# A minibinder against a Rhodobacterales anti-sigma factor antagonist

Our target was an anti-sigma factor antagonist from Rhodobacterales.

Target sequence: MNITEELQSDILVLHVGETRVDAARAPALRDELLRRIDAGHSRIVLDLSKTDFMDSSGLGALVSAVKRLGSRGTLAIVGASGAVARLFQLTRMDRVFALHPSVDAAIAQMSG

Starting binder: MDEIREAFLDVLEAGLYEAAPLIRRAASRGSEGAEELERLFYRIFREINDAFFRFLEERERRERRR

Folding the sequences together gives this model.
Amino acid sequence: MNITEELQSDILVLHVGETRVDAARAPALRDELLRRIDAGHSRIVLDLSKTDFMDSSGLGALVSAVKRLGSRGTLAIVGASGAVARLFQLTRMDRVFALHPSVDAAIAQMSG
Amino acid sequence: MDEIREAFLDVLEAGLYEAAPLIRRAASRGSEGAEELERLFYRIFREINDAFFRFLEERERRERRR
């Protein structure tokens, strides 16, 4: 799966390079997220700015990460636009994970 | 509370994973109903999210008044 990472303080930033997150990609995204959460990362920013399509499998992968983080961790999504942003709005996934326009905005909110 | 939140996330997760193949199967048949089915599932997930977070808010209000 095309994903790159950077660490800013204790916040892990993951840049997804996939244009679609559907049934073909969602299991790998889930595994990448869960592996890092299991390694001890509790504050994660997921950059979806290159993704232009997601379905309920992709949403499931994100919910799996929220589940694994528990109440002590945070998953923030940044850069979602077009169809992906509409999907998050339609389903009210903003109730389940945080949405921000950019990595900088997410980090500012998570750092206080 | 963690048990209730975990159960909710379990149900939401399972529903999201199960909906995708059903929507794809309907769409592969070329049915006009495939788009309606997709909207129905996304509406259902929205309603589940709204209901659960309303429940949490109401529970917190009761606990503060003790």

Every structure and binding change here came from a computational model, and none was measured.

## The contact faces of the two helices

We began with Tyr42→His/Arg46→Glu/Asn49→Glu/Phe53→Met on the binder's second helix. These residues had lain against the target's Ser56, Leu87, Gln89 to Arg92, and Arg95, with Arg46 and Asn49 hydrogen-bonding to its backbone. Predicted affinity fell sharply relative to the parent sequence, the best design so far. The model could not place the variant reliably, and no single substitution could be blamed.

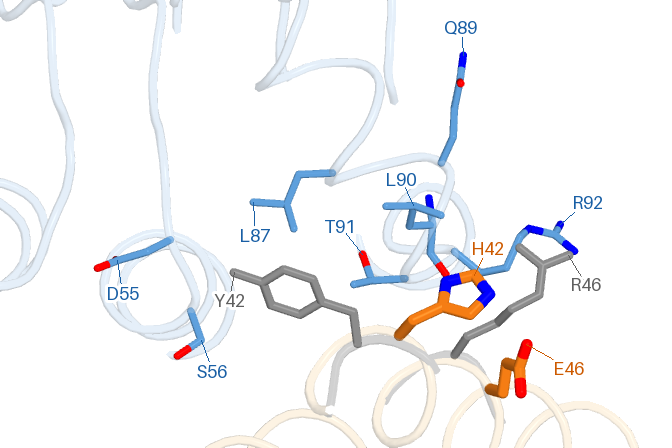
Tyr42→His/Arg46→Glu overlaid on the earlier pose near target Ser56, Leu87 and Gln89 to Arg92, with old side chains gray, new ones orange and target residues blue. Each close-up shows one of several predicted models, with close polar atoms joined by dashes; a bond that most other predictions lack is treated as absent in the text.

Next came Arg5→Leu/Leu12→Ile/Ala20→Tyr/Asp50→Glu. On the target, Arg5 had grazed Val66, Gly70 and Ser71, Leu12 had packed against Val63 and Met93, Ala20 had met Ser56 and Ser57, and Asp50 had paired with Arg92 and Arg95. The outcome was a large predicted loss of binding. No dependable pose emerged, though altered shape at 12 or bulk at 20 might have spoiled the fit.

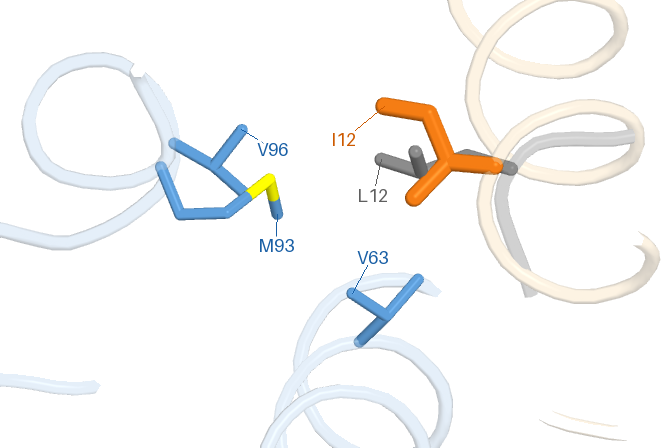
Leu12→Ile beside target Val63, Met93 and Val96.

In Glu13→Leu/Arg46→Lys/Phe53→Leu/Glu57→Arg, the old Glu13 had bonded to target Ser64 and Lys67, Arg46 to the backbone of target Gln89, and Phe53 and Glu57 had contacted target Arg95. This variant was modelled as a far weaker binder, with an uncertain placement. Removing acidic partners for the target's positive charges plausibly contributed.

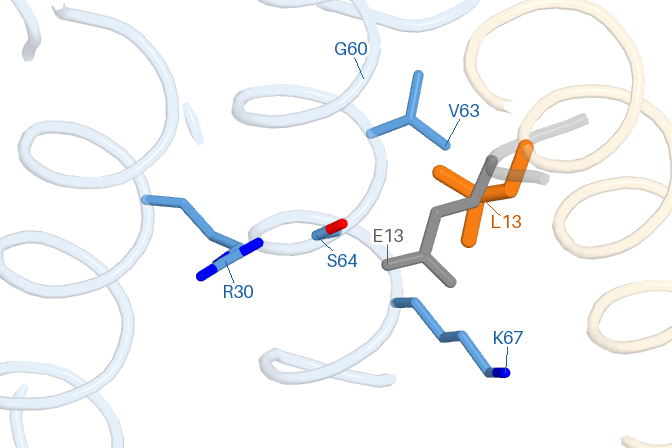
Glu13→Leu near target Val63, Ser64 and Lys67.

Arg46→Thr then stood alone. Besides its backbone hydrogen bond, the arginine had packed along target Leu90, Thr91 and Arg92, despite sharing the last one's charge. After this substitution, the binder showed a steep drop in computed affinity. Threonine bonded to the target's Leu90 backbone instead of Gln89, while binder Leu12 and Leu16 left target Met93 and binder Phe45 moved in. Arginine's reach apparently mattered more than any repulsion.

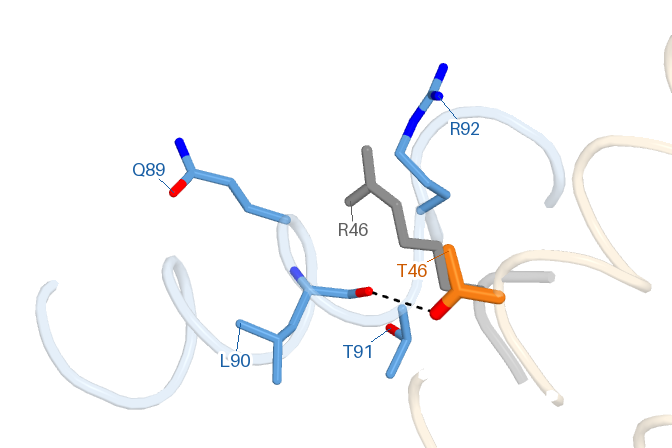
Arg46→Thr beside target Gln89, Leu90, Thr91 and Arg92.

Consider Arg5→Val/Asp10→Lys/Arg24→Asn/Tyr42→Trp. Both arginines had only brushed the target, Asp10 had formed a salt bridge with its Lys67, and Tyr42 had rested on its Ser56, Leu87 and Thr91. Predicted engagement waned. Lys10 scarcely reached target Lys67, Trp42 lost target Leu87, and the binder's Leu12 and Leu16 again left target Met93. Either the reversed charge or the larger ring could have unsettled the interface.

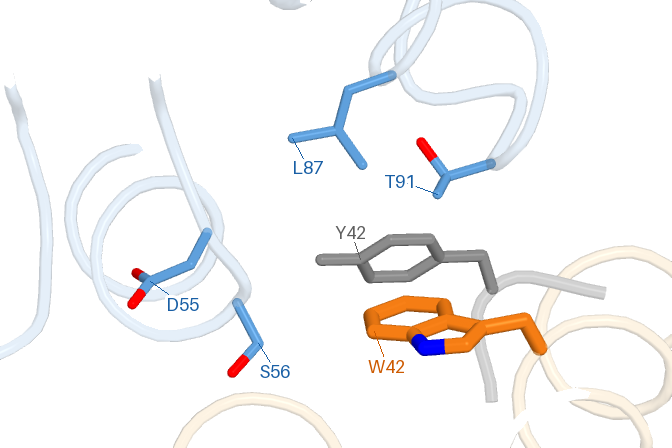
Tyr42→Trp near target Ser56, Leu87 and Thr91.

With Leu12→Glu/Leu16→Gly/Tyr17→Phe/Asp50→Glu, the leucines had covered target Val63 and Met93, Leu16 also reaching Ser56, Leu59 and Gly60. Tyr17 had hydrogen-bonded to target Gly60, Ala61 and Ser64, and Asp50 had held its salt bridges. Following these substitutions, the binder was expected to bind much more weakly. Its pose was unresolved, but stripping nonpolar side chains from a greasy patch and removing tyrosine's hydroxyl were both likely costs.

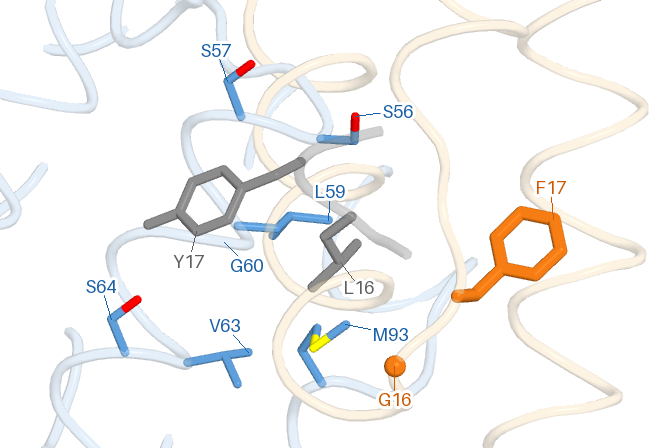
Tyr17→Phe/Leu16→Gly overlaid on the earlier pose near target Leu59, Gly60, Val63, Ser64 and Met93.

## Around the target's Ser56 and Val63

Ala20→Gln changed a small residue that had touched target Ser57 and bonded through its own backbone to target Ser56. Predicted affinity increased, and this variant became the parent sequence. Glutamine packed against target Asp55 and hydrogen-bonded to Ser56. Farther away, binder Arg46 and Asn49 gained bonds to the target's Leu90 and Arg92 backbone, although binder Glu57 lost its salt bridge. A long, neutral amide seemed to suit this polar edge.

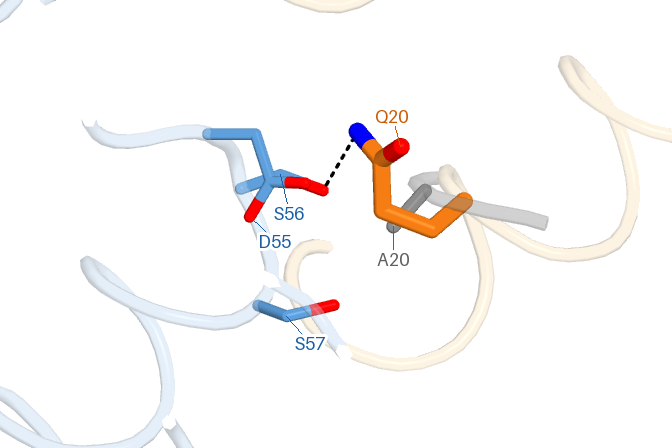
Ala20→Gln beside target Asp55, Ser56 and Ser57.

Asp2→Glu/Glu13→Asp/Gln20→Glu/Arg54→Ile replaced that glutamine, along with Glu13, the partner of target Ser64 and Lys67. Asp2 had skimmed target Ser71, and Arg54 had made no lasting contact. The outcome was a severe loss of modelled binding, without a trustworthy pose. Aspartate may have been too short at 13, and glutamate at 20 may have been repelled by target Asp55.

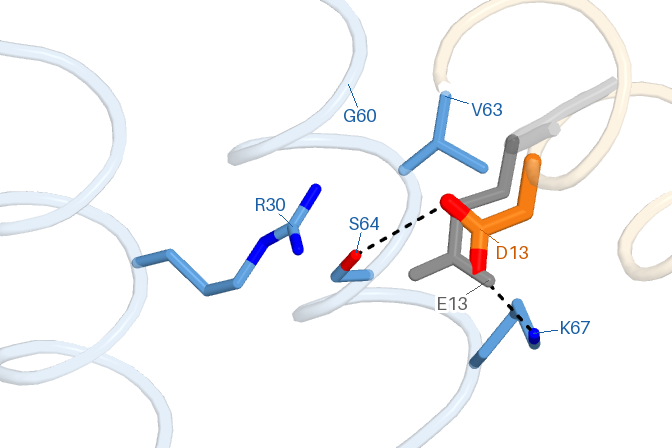
Glu13→Asp near target Ser64 and Lys67.

In Glu18→Ala/Gln20→Asn/Arg46→Gly/Phe53→Trp, Glu18 had been clear of the target, while the others had engaged its Asp55 and Ser56, Gln89 to Arg92, and Arg95, respectively. This variant was a weaker binder in the prediction. Asn20 bonded to target Ser56 and Ser57 but missed Asp55, Trp53 stayed on target Arg95, and Gly46 made only glancing contact. Binder Leu12 also lost its packing. Removing Arg46 was a reasonable suspect, given the threonine result.

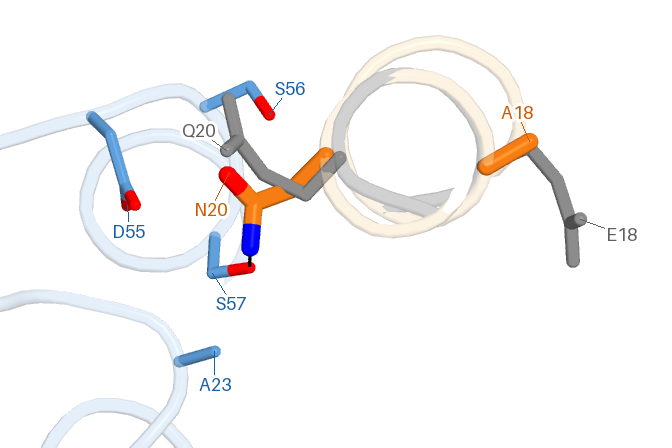
Gln20→Asn/Glu18→Ala with target Asp55, Ser56 and Ser57.

Leu12→His addressed just the leucine lying on target Val63 and Met93. After this substitution, computed affinity dropped far below that of the parent sequence. The model found no convincing placement. A polar, rigid ring was probably a poor match for those hydrophobic side chains.

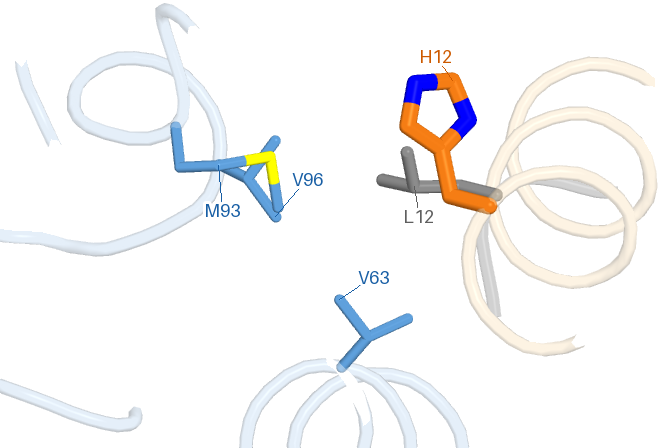
Leu12→His beside target Val63, Met93 and Val96.

## The charged rim and the helix surfaces

Now take Glu6→Gln/Asp10→Ser/Asp50→Glu/Phe53→Val. Glu6 had lacked a steady partner, Asp10 had paired with target Lys67, Asp50 with target Arg92 and Arg95, and Phe53 had leaned on that same Arg95. Predicted engagement intensified, making this the new parent sequence.

Gln6 packed on target Lys67 and bonded to its backbone, and Ser10 hydrogen-bonded to the same lysine. Glu50 bridged only to target Arg92, while Val53 and binder Asn49 packed on target Arg95. Neutral hydrogen bonds may have made up for lost salt bridges, but the credit belonged to the set. Notice that Asp50→Glu had also appeared in two variants that fared badly: a group's result says little about one member.

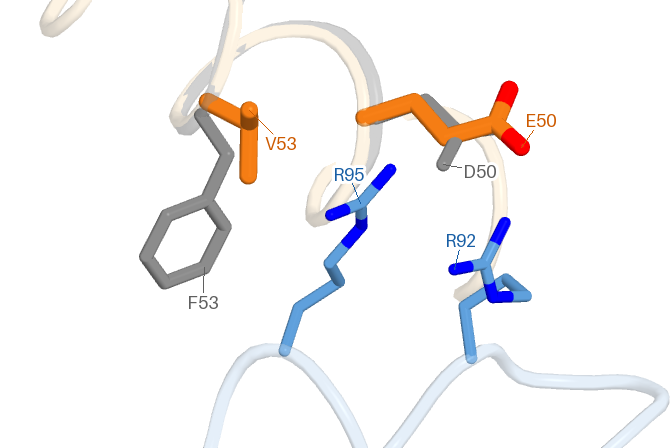
Asp50→Glu/Phe53→Val beside target Arg92 and Arg95.

Tyr17→Asp/Gln20→His/Arg46→Gly/Leu56→Phe replaced Tyr17 at target Gly60, Ala61 and Ser64, Gln20 at target Asp55 to Ser57, and Arg46 at target Gln89 to Arg92. Leu56 had made no stable contact. Following these substitutions, the binder was predicted to bind far more weakly. Asp17 found a salt bridge with target Arg30 and His20 bonded to target Asp55, but Gly46 hardly touched anything and the binder's leucines left target Met93. The new polar links evidently could not repay the losses.

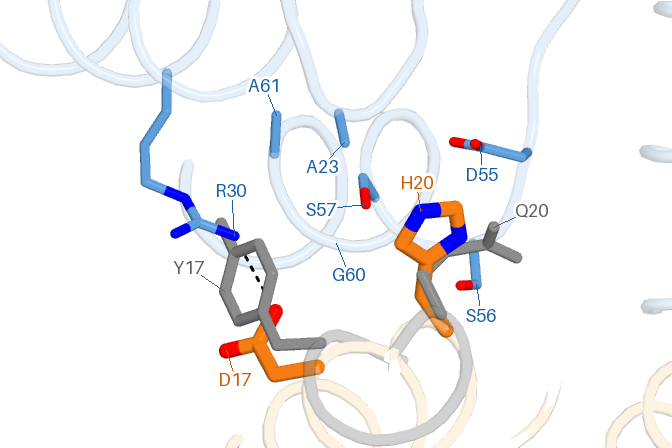
Gln20→His/Tyr17→Asp near target Arg30, Asp55, Ser56 and Gly60.

Arg29→Glu reversed a charge on the first helix that had no steady contact with the target. Modelled affinity decreased. Glutamate found no partner either, so the contacts did not explain the result.

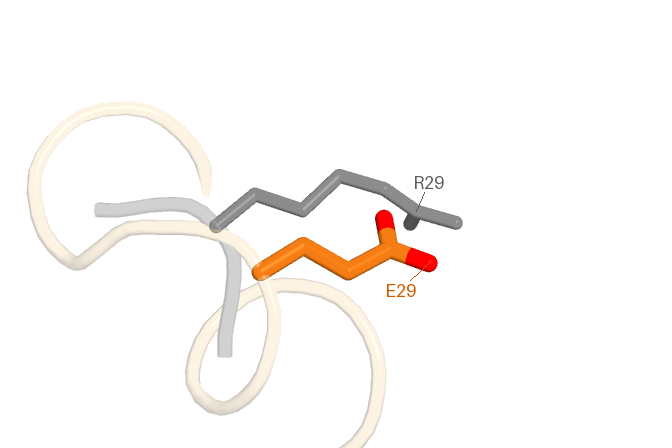
Arg29→Glu, with no target residue close enough to draw.

We then had Leu12→Met/Leu16→Phe/Arg46→Glu/Asn49→Gln. The leucines had shared target Val63 and Met93, and Arg46 and Asn49 had bonded along the target backbone from Gln89 to Arg92. The outcome was a major predicted loss of binding, and the pose was unreliable. Both helices were altered, so we could only suspect that staying hydrophobic at 12 and 16 was insufficient or that the backbone bonds were missed.

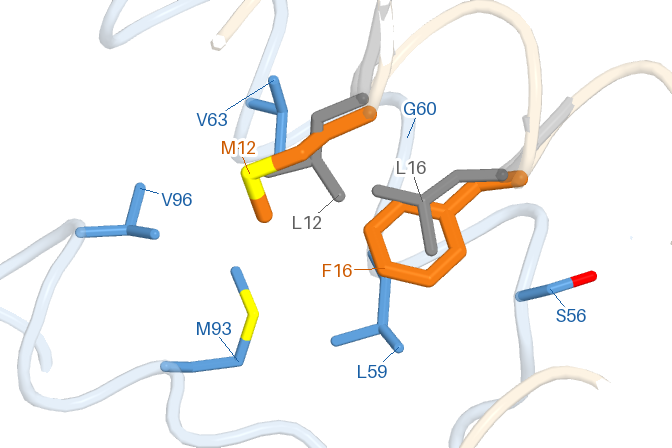
Leu16→Phe/Leu12→Met near target Leu59, Gly60, Val63 and Met93.

Val53→Trp enlarged the residue resting on target Arg95. This variant was computed to be a weaker binder than the parent sequence. Tryptophan still packed on that arginine, but binder Asn49 no longer did. The big ring may have drawn the arginine away from its other partner.

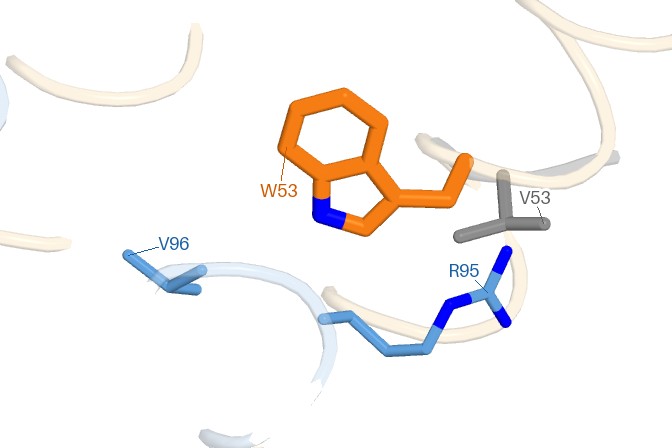
Val53→Trp beside target Arg95 and Val96.

Asp2→Ala trimmed a residue that had just brushed target Gly70 and Ser71. After this substitution, the binder showed about the same predicted affinity, and we kept the parent sequence. Alanine made no steady contact, suggesting that this tip of the helix contributed little.

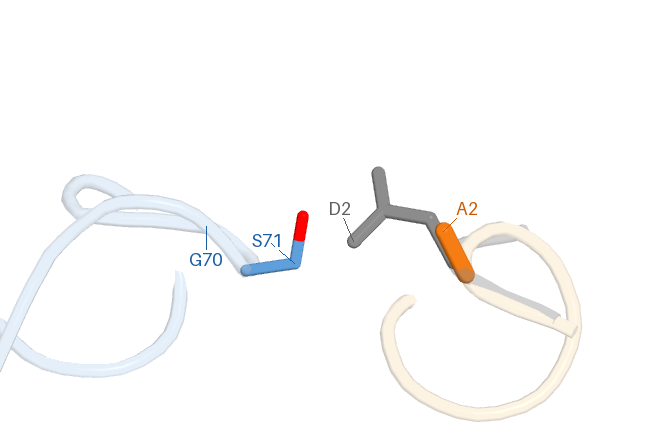
Asp2→Ala near target Gly70 and Ser71.

Ser10→Pro changed a hydrogen-bond partner of target Lys67. Modelled engagement waned markedly. Proline only packed against the lysine, and binder Gln6 lost its bond to that residue's backbone. Proline lacks the backbone NH that a helix relies on, so local distortion was a likely cause.

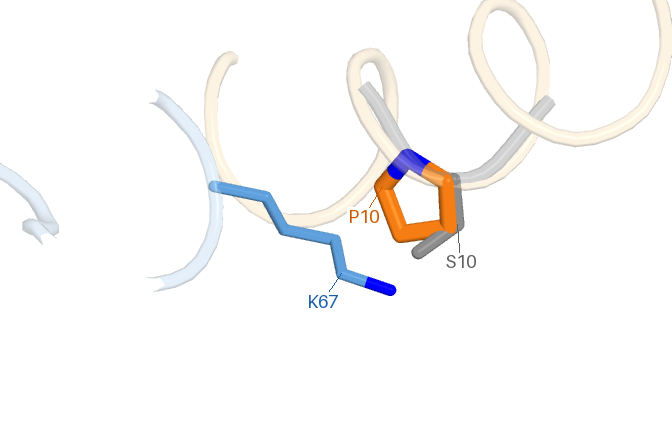
Ser10→Pro beside target Lys67.

Gln20→Met exchanged the amide lying against target Asp55, Ser56 and Ser57 for a nonpolar chain of similar length. Following this substitution, the binder was expected to bind much more weakly. Methionine packed on target Ser56 without a hydrogen bond. Binder Arg24 gained a salt bridge to target Asp55, but binder Leu12 and Leu16 left target Val63. Glutamine's polarity, beyond its length, seemed to help seat the helix.

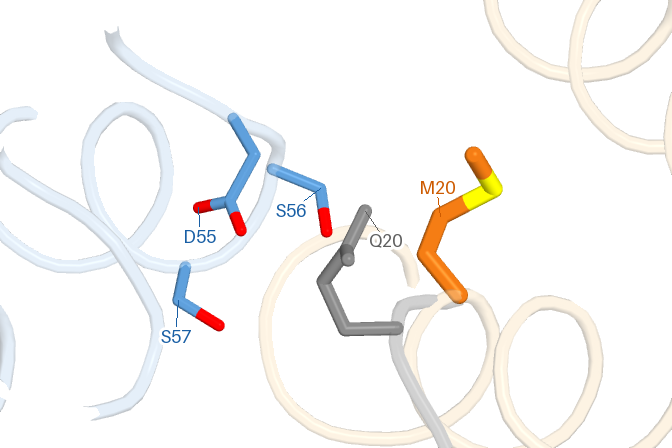
Gln20→Met beside target Asp55, Ser56 and Ser57.

## What the target wants from a binder

The best design carried Glu6→Gln/Asp10→Ser/Ala20→Gln/Asp50→Glu/Phe53→Val, with a confidently modelled interface and stronger predicted binding than the starting binder.

Final binder: MDEIRQAFLSVLEAGLYEAQPLIRRAASRGSEGAEELERLFYRIFREINEAFVRFLEERERRERRR

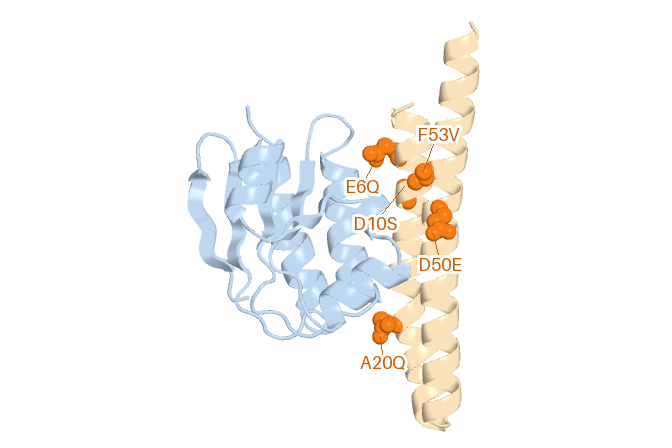
The final complex, with the target pale blue, the binder pale orange and the side chains that differ from the start as orange spheres.

On the first helix, the predictions favored leucines at 12 and 16 over target Val63 and Met93, a packing that slipped in many weaker variants. Around them they favored polar partners: Gln20 at target Asp55 to Ser57, Tyr17 and Glu13 at target Ser64, and Gln6, Ser10 and Glu13 at target Lys67.

On the second helix, they favored the long Arg46 and the amide of Asn49 along the target's Gln89 to Arg92 backbone, Tyr42 on target Leu87 and Thr91, an acid at 50 facing target Arg92, and valine over tryptophan at 53.

Single substitutions argued against histidine at 12, methionine at 20, threonine at 46, proline at 10 and, for unclear reasons, glutamate at 29. The preferences at 6, 13, 16, 17, 42, 49 and 50 were less certain, because those positions only ever changed in company.